Biochemist: How does a small helical binder grip a surface where greasy side chains lie among amides and charges? It has to cover the first kind without stranding the second. Our target is an IclR family transcriptional regulator from Pseudomonadota.

The target sequence: MIRAVARALAVFDAYDNDHLSLSLQDIAKRIGMPKTTTFRLVNTLERAGFLMRMDSQQYCLSLKLARLGGLVRSTLSISEIARPVMQQVNEQTSETISLNVIVGNDRMVLEVVDTPSPLMSMVRPGQNMPLNLSASSGVLLAHMEPEELERVLKVIITEPTFDRAALDRELAHVRQQGYAISHGQRVPGLTAIAVPIFDIHDNVRHCLALTGPSIRVDVRGDALADIMIAAGRNISSRLGASPEHSVDMKLLMGDAAKNTSIPARKKPVAKKVAAKKRTEASATE

The starting binder: SSDLKRQERAYRKFLKKVLNSPLDPKLKKRFEKALKKNFKKYKKAVKKAKGIKSKKKRKSALKKARRKFVGFLFQAKPYFKEELNN

A model of the two together, with the target as the first chain:
Amino acid sequence: MIRAVARALAVFDAYDNDHLSLSLQDIAKRIGMPKTTTFRLVNTLERAGFLMRMDSQQYCLSLKLARLGGLVRSTLSISEIARPVMQQVNEQTSETISLNVIVGNDRMVLEVVDTPSPLMSMVRPGQNMPLNLSASSGVLLAHMEPEELERVLKVIITEPTFDRAALDRELAHVRQQGYAISHGQRVPGLTAIAVPIFDIHDNVRHCLALTGPSIRVDVRGDALADIMIAAGRNISSRLGASPEHSVDMKLLMGDAAKNTSIPARKKPVAKKVAAKKRTEASATE
Amino acid sequence: SSDLKRQERAYRKFLKKVLNSPLDPKLKKRFEKALKKNFKKYKKAVKKAKGIKSKKKRKSALKKARRKFVGFLFQAKPYFKEELNN
Repeated sequence: MIRAVARALAVFDAYDNDHLSLSLQDIAKRIGMPKTTTFRLVNTLERAGFLMRMDSQQYCLSLKLARLGGLVRSTLSISEIARPVMQQVNEQTSETISLNVIVGNDRMVLEVVDTPSPLMSMVRPGQNMPLNLSASSGVLLAHMEPEELERVLKVIITEPTFDRAALDRELAHVRQQGYAISHGQRVPGLTAIAVPIFDIHDNVRHCLALTGPSIRVDVRGDALADIMIAAGRNISSRLGASPEHSVDMKLLMGDAAKNTSIPARKKPVAKKVAAKKRTEASATE
Repeated sequence: SSDLKRQERAYRKFLKKVLNSPLDPKLKKRFEKALKKNFKKYKKAVKKAKGIKSKKKRKSALKKARRKFVGFLFQAKPYFKEELNN
């Protein structure tokens, strides 16, 4: 544990629903630290953009934290939407299914539905890794806007001999076929199949991945890709993506496709982030 | 082709599941109609694809037809899933 970091993070514990604007002295008292130490912590957090000085001697949580909270709520909401679809893919394929999100220049695993027949643990929730040429990363890179792609590649590509033209051809192929596949590039003997998830703005910030032993996955490749594409379109439809990325709602029962499949109780946890005392008033759904 | 036979078996298996479902009769009839329509579209697309001279384009057309039908089945199956009894 890095003690200075732990102390800086503890400054946030001074704030709650009843203490939204605090003086330096108030913060020091609430976190049980000397005023001189607290000054240095608060000054660091303000310069880093996590605290905002309001007027003389008062400090508030900055909007940077609200942006982070918004990302958390978005991630949690898609996990709830995706989970039943991931379970269906897992049932039909018997392979590990994961939901992945872009986090800066990395990808993070949000949800996993494990194979009933594991050979090894392959994917864990919260696992974070640099974007690379894996199936999941390939899908995410293939759907980035050109400016974002350039920024990400500058960070993740360190080899002077990198063939950018080959990457661009591979990303174009991924976009054209609607999925990416990797055969043991990261872990020998594992094959992954990934598909994009389009949000309401038709942006791809998430992907769905199937991962399993090459001996099981490779022989079923086309069939698994079909199932994965159907799953990605289902999730994208529930997120409100454009028709070309979605399921035709008339295929089923008119209104059934409009039901986002999250339980009809509409007070999603992600919408109620405020630390105001919660009465159990959400029972009015 | 063997792929057509495979999809016909999938169609018939799911049709039986629709007909035996405890769902509302009007809803079952709508699903039955949609399933039959989509399988008919699939068979039509396979027949059209078999007339394509290019082996590469014929394989691509057959894959596209299968993907659409598999996609329909994937979307429809959750409405006919049995719940576990404990």

Structural biologist: The site is mostly helical, and the binder meets it with its third helix, assisted by the second. Every structure and every change in binding we discuss is a computed prediction, and none is a measurement.

Biochemist: Take Y79->F. That tyrosine, on the binder's third helix, rests against the target's M253.

Structural biologist: The variant comes out ahead in the prediction and becomes the incumbent. F79 lies against the target's M249 and L252, and the binder's Q75 also picks up M249. Dropping the hydroxyl may let the ring settle better among these nonpolar side chains.

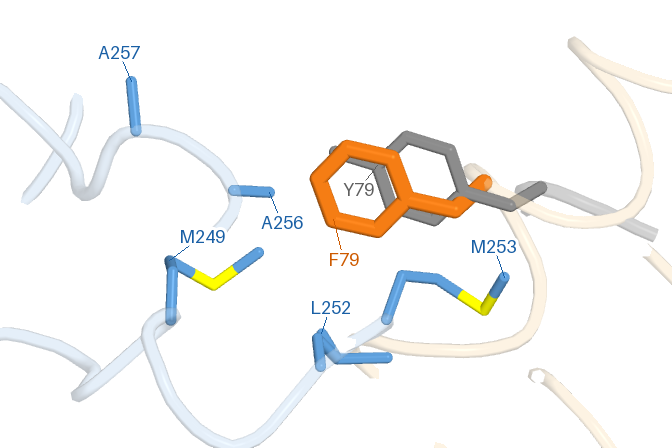
Y79->F near the target's M249, L252 and M253, with the old side chain gray, the new one orange and target residues blue. Dashes in these pictures mark polar contacts in a single prediction; a bond that most other predictions lack is treated as absent in the text.

Biochemist: What about Q75->A together with F79->Y? The glutamine hydrogen-bonds to the target's N234 and the backbone of A230, and contacts V247 and M249. The phenylalanine has M249 and L252.

Structural biologist: This pair is expected to reduce affinity, so we keep the incumbent. The pose shifts, and both new residues touch only the target's M249. Alanine cannot supply the amide's hydrogen bonds, a plausible cost, but the returning tyrosine may contribute too.

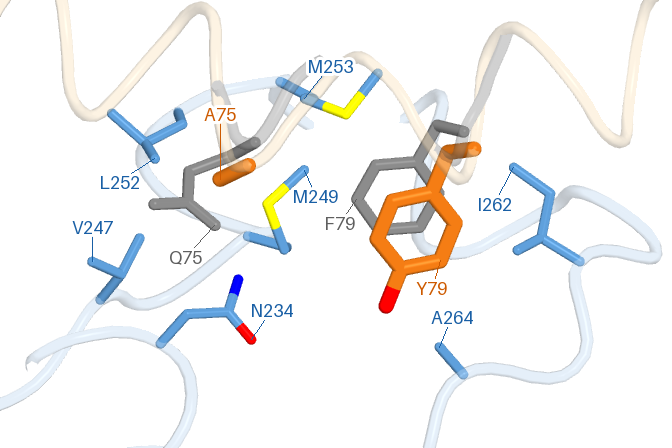
Q75->A and F79->Y with the target's N234, V247, M249 and L252.

Biochemist: And R66->K with P78->E? The arginine forms a salt bridge with the target's D226, and the proline leans on its Q88.

Structural biologist: That falls far behind in the prediction, with no reliable placement of the binder. Lysine keeps the charge but loses arginine's broad hydrogen-bonding group, while glutamate puts a charge where a nonpolar ring was. Either could be responsible.

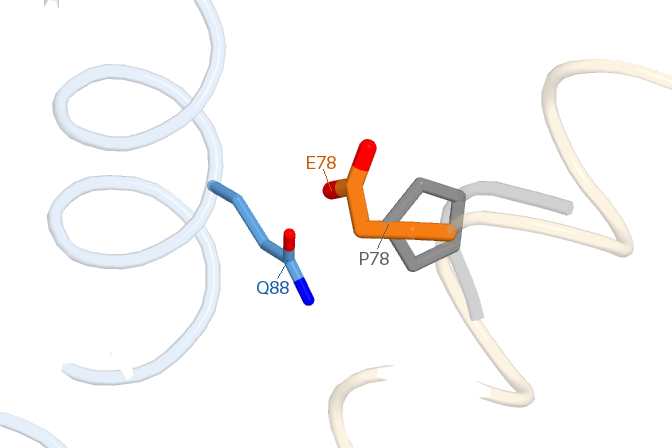
P78->E beside the target's Q88, with the variant overlaid on the earlier design's pose.

Biochemist: Consider F74->K alone. The ring sits among the target's V85, Q88, V89, Q92, I227, A230 and A231, and there is a backbone hydrogen bond to Q88.

Structural biologist: It is expected to reduce affinity sharply, and no convincing complex emerges. Those target residues form a largely nonpolar pocket between two helices. Lysine would probably fill it poorly and pay heavily for burying its charge.

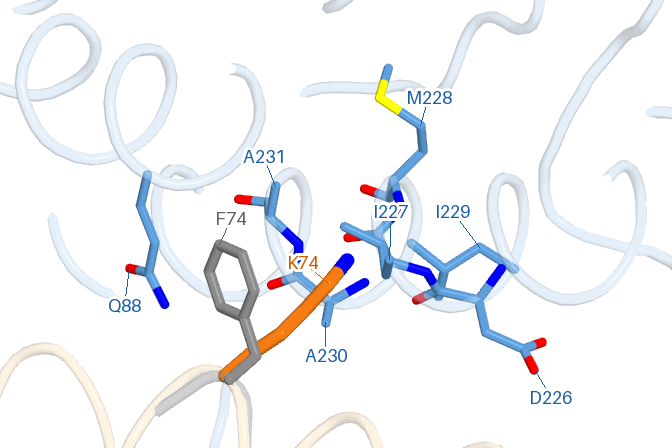
F74->K near the target's Q88, I227, A230 and A231, superimposed on the earlier design's pose.

Biochemist: Suppose the same pocket gets F74->S, along with A76->I, where the alanine touches the target's L252.

Structural biologist: The prediction puts this far behind, with the binding mode unsettled. Serine would leave most of the pocket empty. Isoleucine might also crowd its surroundings, but this variant cannot separate the two.

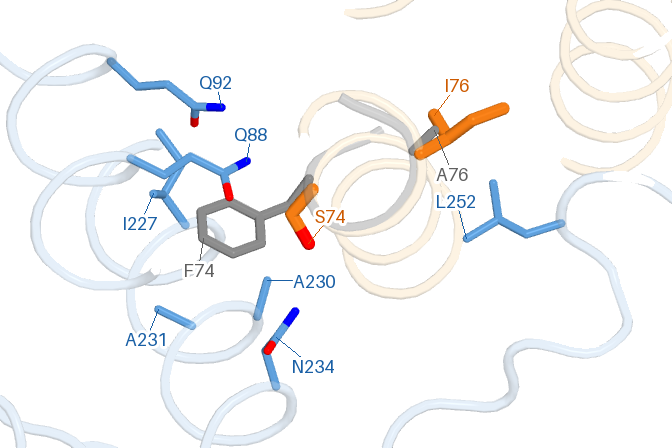
F74->S and A76->I among the target's Q88, I227, A230 and L252, overlaid on the earlier design's pose.

Biochemist: How does R66->Y with F74->N fare? That changes the partner of the target's D226 and the pocket residue.

Structural biologist: A large loss of affinity is expected, and the binder has no dependable position. Tyrosine cannot make a salt bridge, and asparagine is small and polar for that pocket. Both may matter.

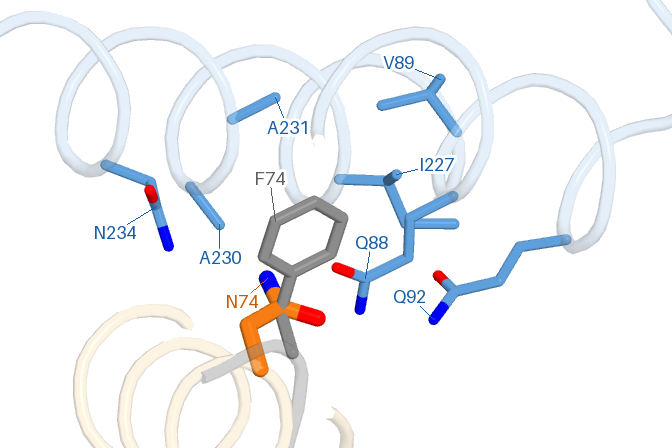
F74->N near the target's V89, I227 and A231, placed on the earlier design's pose.

Biochemist: Then F74->H and Q75->S, replacing the pocket ring and the amide that bonds to the target's A230 and N234?

Structural biologist: It also comes out far behind in the prediction, without a trustworthy pose. Histidine is aromatic, but smaller and more polar than phenylalanine, and serine may be too short to reach glutamine's partners. I cannot apportion the loss.

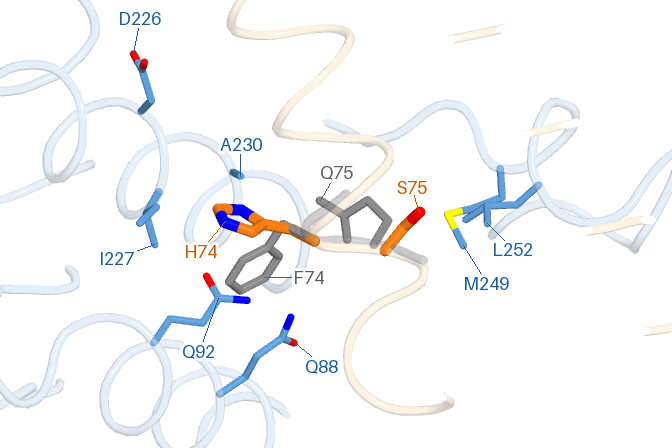
F74->H and Q75->S with the target's Q88, I227, A230 and M249, overlaid on the earlier design's pose.

Biochemist: What of N38->K with F74->S? The asparagine, on the binder's second helix, only grazes the target's L251, while F74 occupies the pocket.

Structural biologist: Predicted affinity drops steeply, and the arrangement is again uncertain. N38->K is never tried alone, but removal of F74 is the common thread in this run of losses, so I suspect the vacated pocket. The incumbent still carries only Y79->F.

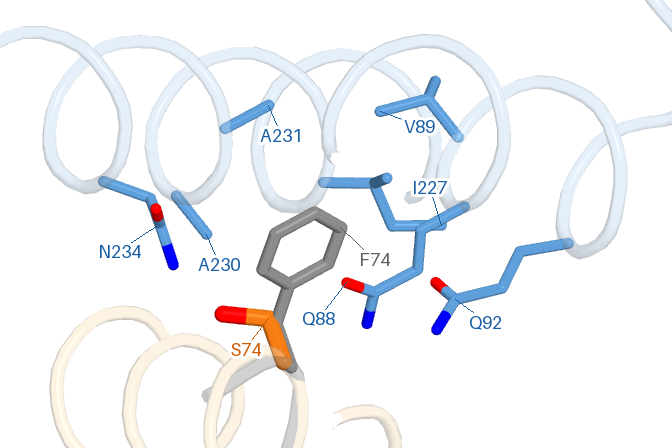
F74->S near the target's V89, I227 and A231, superimposed on the earlier design's pose.

Biochemist: Next is L27->G with P78->F. The leucine just brushes the target's M253, and the proline contacts its Q88.

Structural biologist: This is expected to enhance affinity greatly, and both mutations enter the incumbent. G27 makes no lasting contact, whereas F78 spreads over the target's P84, V85, Q88, N234 and R238, with a backbone hydrogen bond to Q88. The ring covers more surface beside the F74 pocket, and replacing proline restores a backbone NH that could steady the helix. That makes F78 the likelier source, although the mutations are not tested apart.

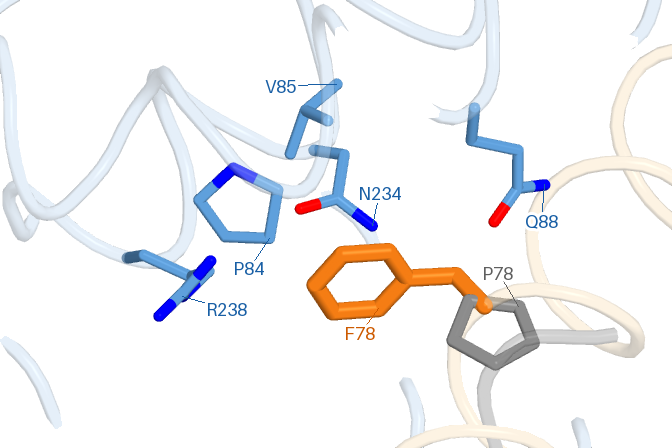
P78->F with the target's P84, V85, Q88, N234 and R238.

Biochemist: And Q75->Y? The glutamine currently bonds to the target's A230 backbone and N234, and lies against V247 and L252.

Structural biologist: The variant comes out behind in the prediction. Tyrosine contacts the target's N234, V247 and M249 but makes neither hydrogen bond. Apparently added bulk does not make up for the polar pairing here.

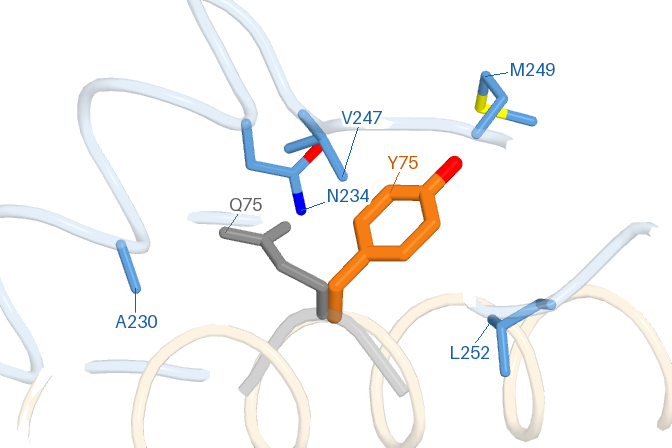
Q75->Y among the target's A230, N234, V247 and M249.

Biochemist: Take R30->F and R66->Y. R30, on the binder's second helix, touches the target's M253, while R66 contacts D222 and pairs with D226.

Structural biologist: Together they are expected to reduce affinity, so neither is kept. In a shifted pose, F30 meets the target's M253 and I262, and Y66 lies on A223 and D226. The lost salt bridge is a reasonable suspect, though R30->F could share the blame.

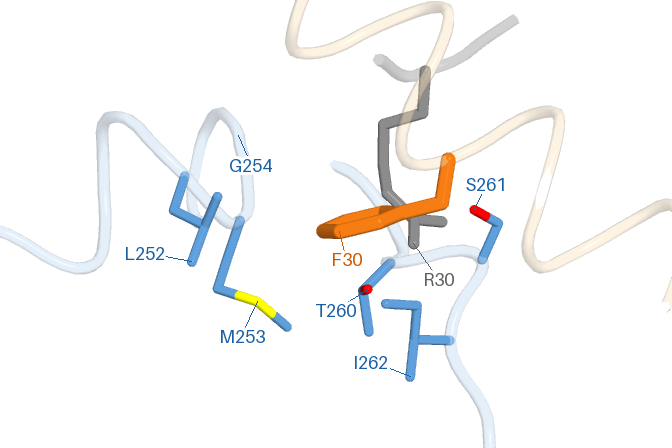
R30->F near the target's L252, M253 and I262.

Biochemist: What happens with F74->L and F78->H? One ring fills the target's pocket, and the other covers the adjoining patch from P84 to R238.

Structural biologist: They land far behind in the prediction, and no credible pose is found. Leucine is hydrophobic but lacks the flat ring, and histidine makes the neighboring contact more polar. Shape may matter as well as greasiness, but the double change prevents a verdict on leucine alone.

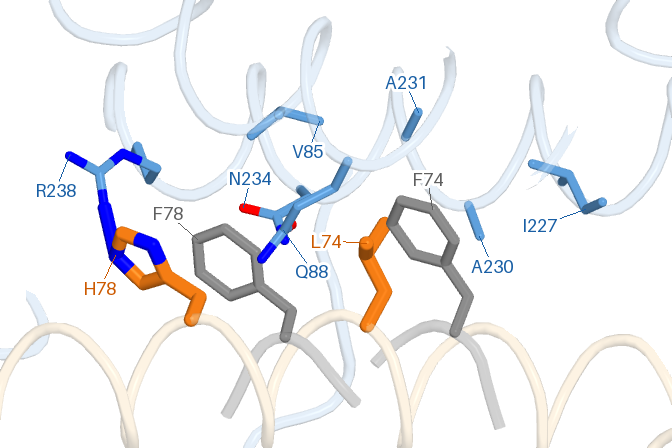
F74->L and F78->H with the target's V85, Q88, I227, A231 and R238.

Biochemist: Now Q75->N with F79->I. The glutamine has its hydrogen bonds to the target's A230 and N234, and the phenylalanine touches M249.

Structural biologist: The pair comes out ahead in the prediction, giving a new incumbent. N75 gives up the bond to the target's A230, keeps the one to N234, and nestles against V247, M249 and L252. I79 contacts M249 and M253. A shorter amide may fit more snugly while still pairing with N234, but either mutation could supply the gain.

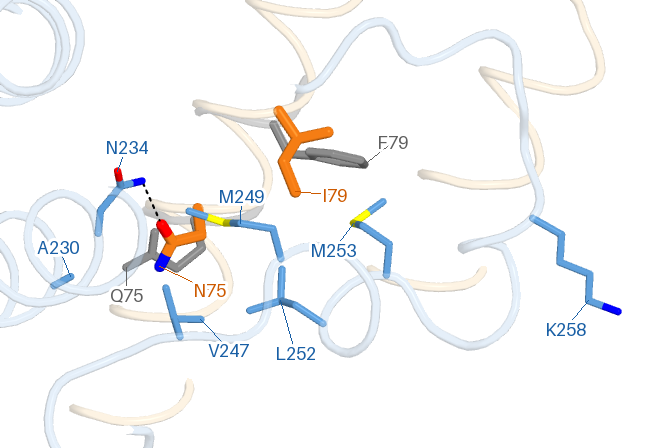
Q75->N and F79->I with the target's N234, V247, M249, L252 and M253.

Biochemist: How about A34->V and F72->M? The alanine touches the target's M253, and the phenylalanine its L252.

Structural biologist: The prediction is about level, and the incumbent stays. Each replacement keeps the same partner, which suggests that these contacts tolerate different nonpolar shapes.

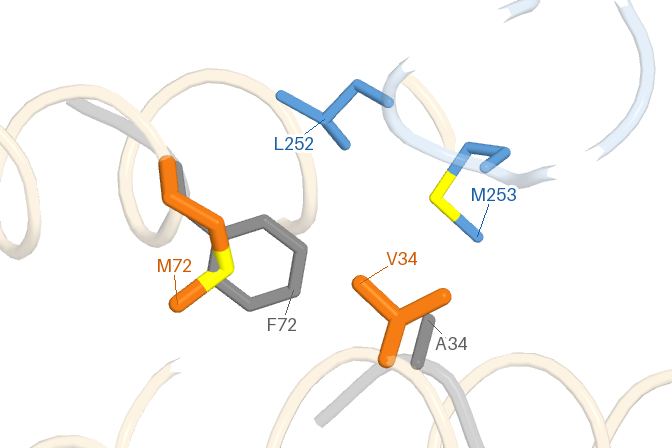
A34->V and F72->M beside the target's L252 and M253.

Biochemist: And K77->Q, where the lysine has only glancing contact with the target's Q88 and Q92?

Structural biologist: Expected affinity is essentially unchanged, so it is not adopted. Q77 does form a hydrogen bond to the target's Q92. Perhaps that merely replaces bonds both amides would otherwise make with water.

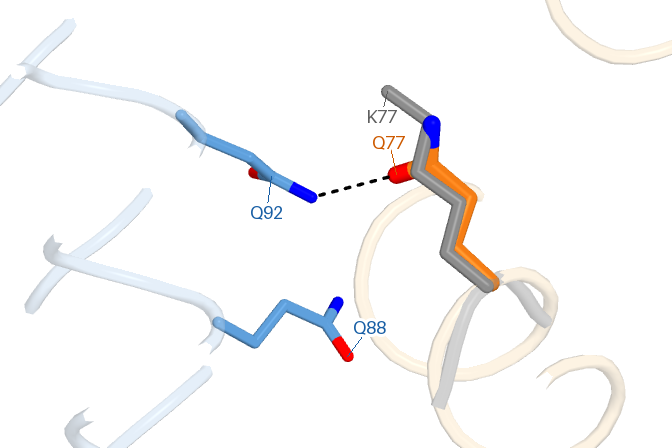
K77->Q with the target's Q88 and Q92.

Biochemist: Consider K63->F with K81->R. K63 skims the target's Y179 and D222, and K81 forms a salt bridge with its E91.

Structural biologist: This comes out far behind in the prediction, and the binder docks differently. F63 lies on the target's H143, M144, E145 and P146, while R81 pairs with D226. These contacts belong to another arrangement, so they do not explain which mutation disfavors the earlier one.

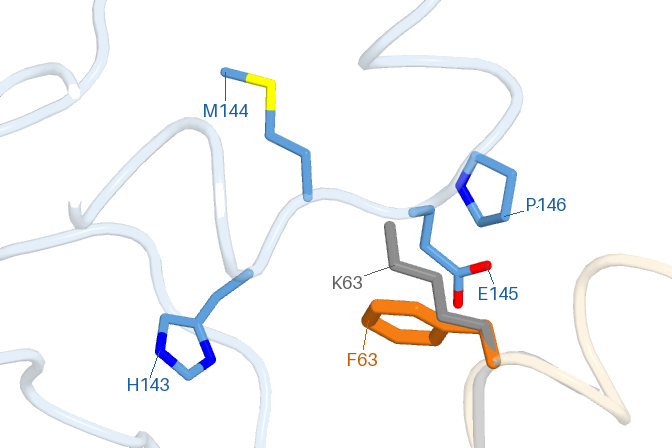
K63->F near the target's H143, M144, E145 and P146, with the old binder overlaid on the new pose.

Biochemist: What does I79->Y do? The isoleucine sits against the target's M249 and M253.

Structural biologist: It draws roughly level in the prediction, so isoleucine stays. Y79 contacts the target's M249 and L252, and the binder's F72 gains L251. Meanwhile the binder's F31 and A34 lose the target's M253, and N75 loses M249. Tyrosine is therefore tolerated in this setting, which hints that N75 mattered more than I79 in their joint gain.

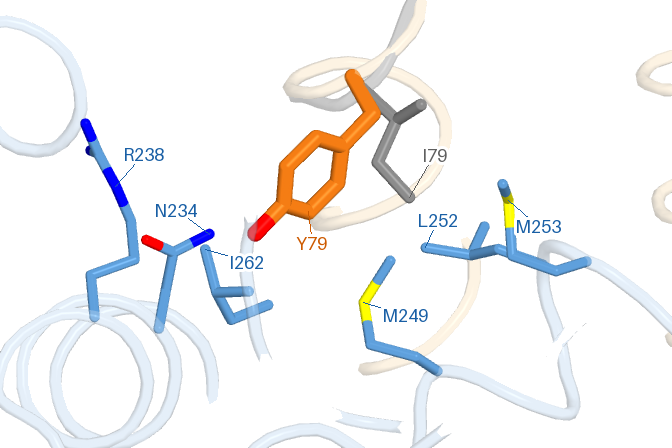
I79->Y among the target's M249, L252 and M253.

Biochemist: Which design is best overall?

Structural biologist: The one carrying L27->G, Q75->N, P78->F and Y79->I relative to the start. It comes out far ahead of that design in the prediction, with a confidently modelled interface.

Its sequence: SSDLKRQERAYRKFLKKVLNSPLDPKGKKRFEKALKKNFKKYKKAVKKAKGIKSKKKRKSALKKARRKFVGFLFNAKFIFKEELNN

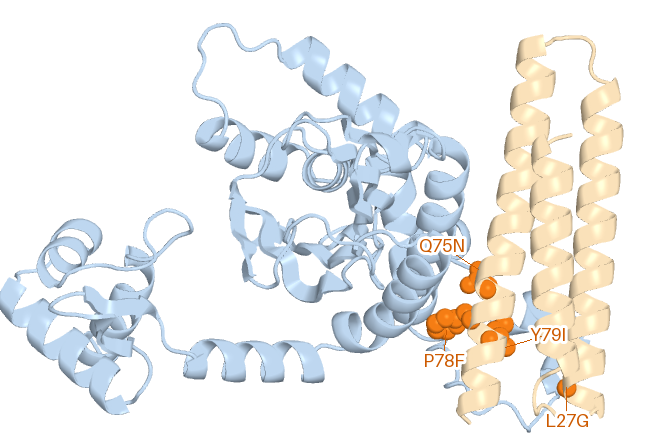
The final complex, with the target pale blue, the binder pale orange and side chains that differ from the start as orange spheres.

Biochemist: So what does this target want from a binder?

Structural biologist: The predictions favor phenylalanine at binder position 74, in the pocket lined by the target's V85, V89, I227, A230 and A231. Every variant replacing it loses a reliable pose, though only lysine is tried alone. They also favor a second phenylalanine at 78, over the target's P84, V85 and Q88, and an amide at 75, probably best asparagine, to bond with N234.

The target's M249, L252 and M253 seem less particular, accepting several hydrophobic side chains at binder positions 34, 72 and 79. Around the edge, the modelled salt bridges join the binder's R66 and R67 to the target's D226, K81 to E91, and E82 to R238, though none is tested in isolation. The predictions argue against small, polar or charged residues at 74, against trading the amide at 75 for bulk, and, more tentatively, against polar residues at 78 or giving up the arginine at 66.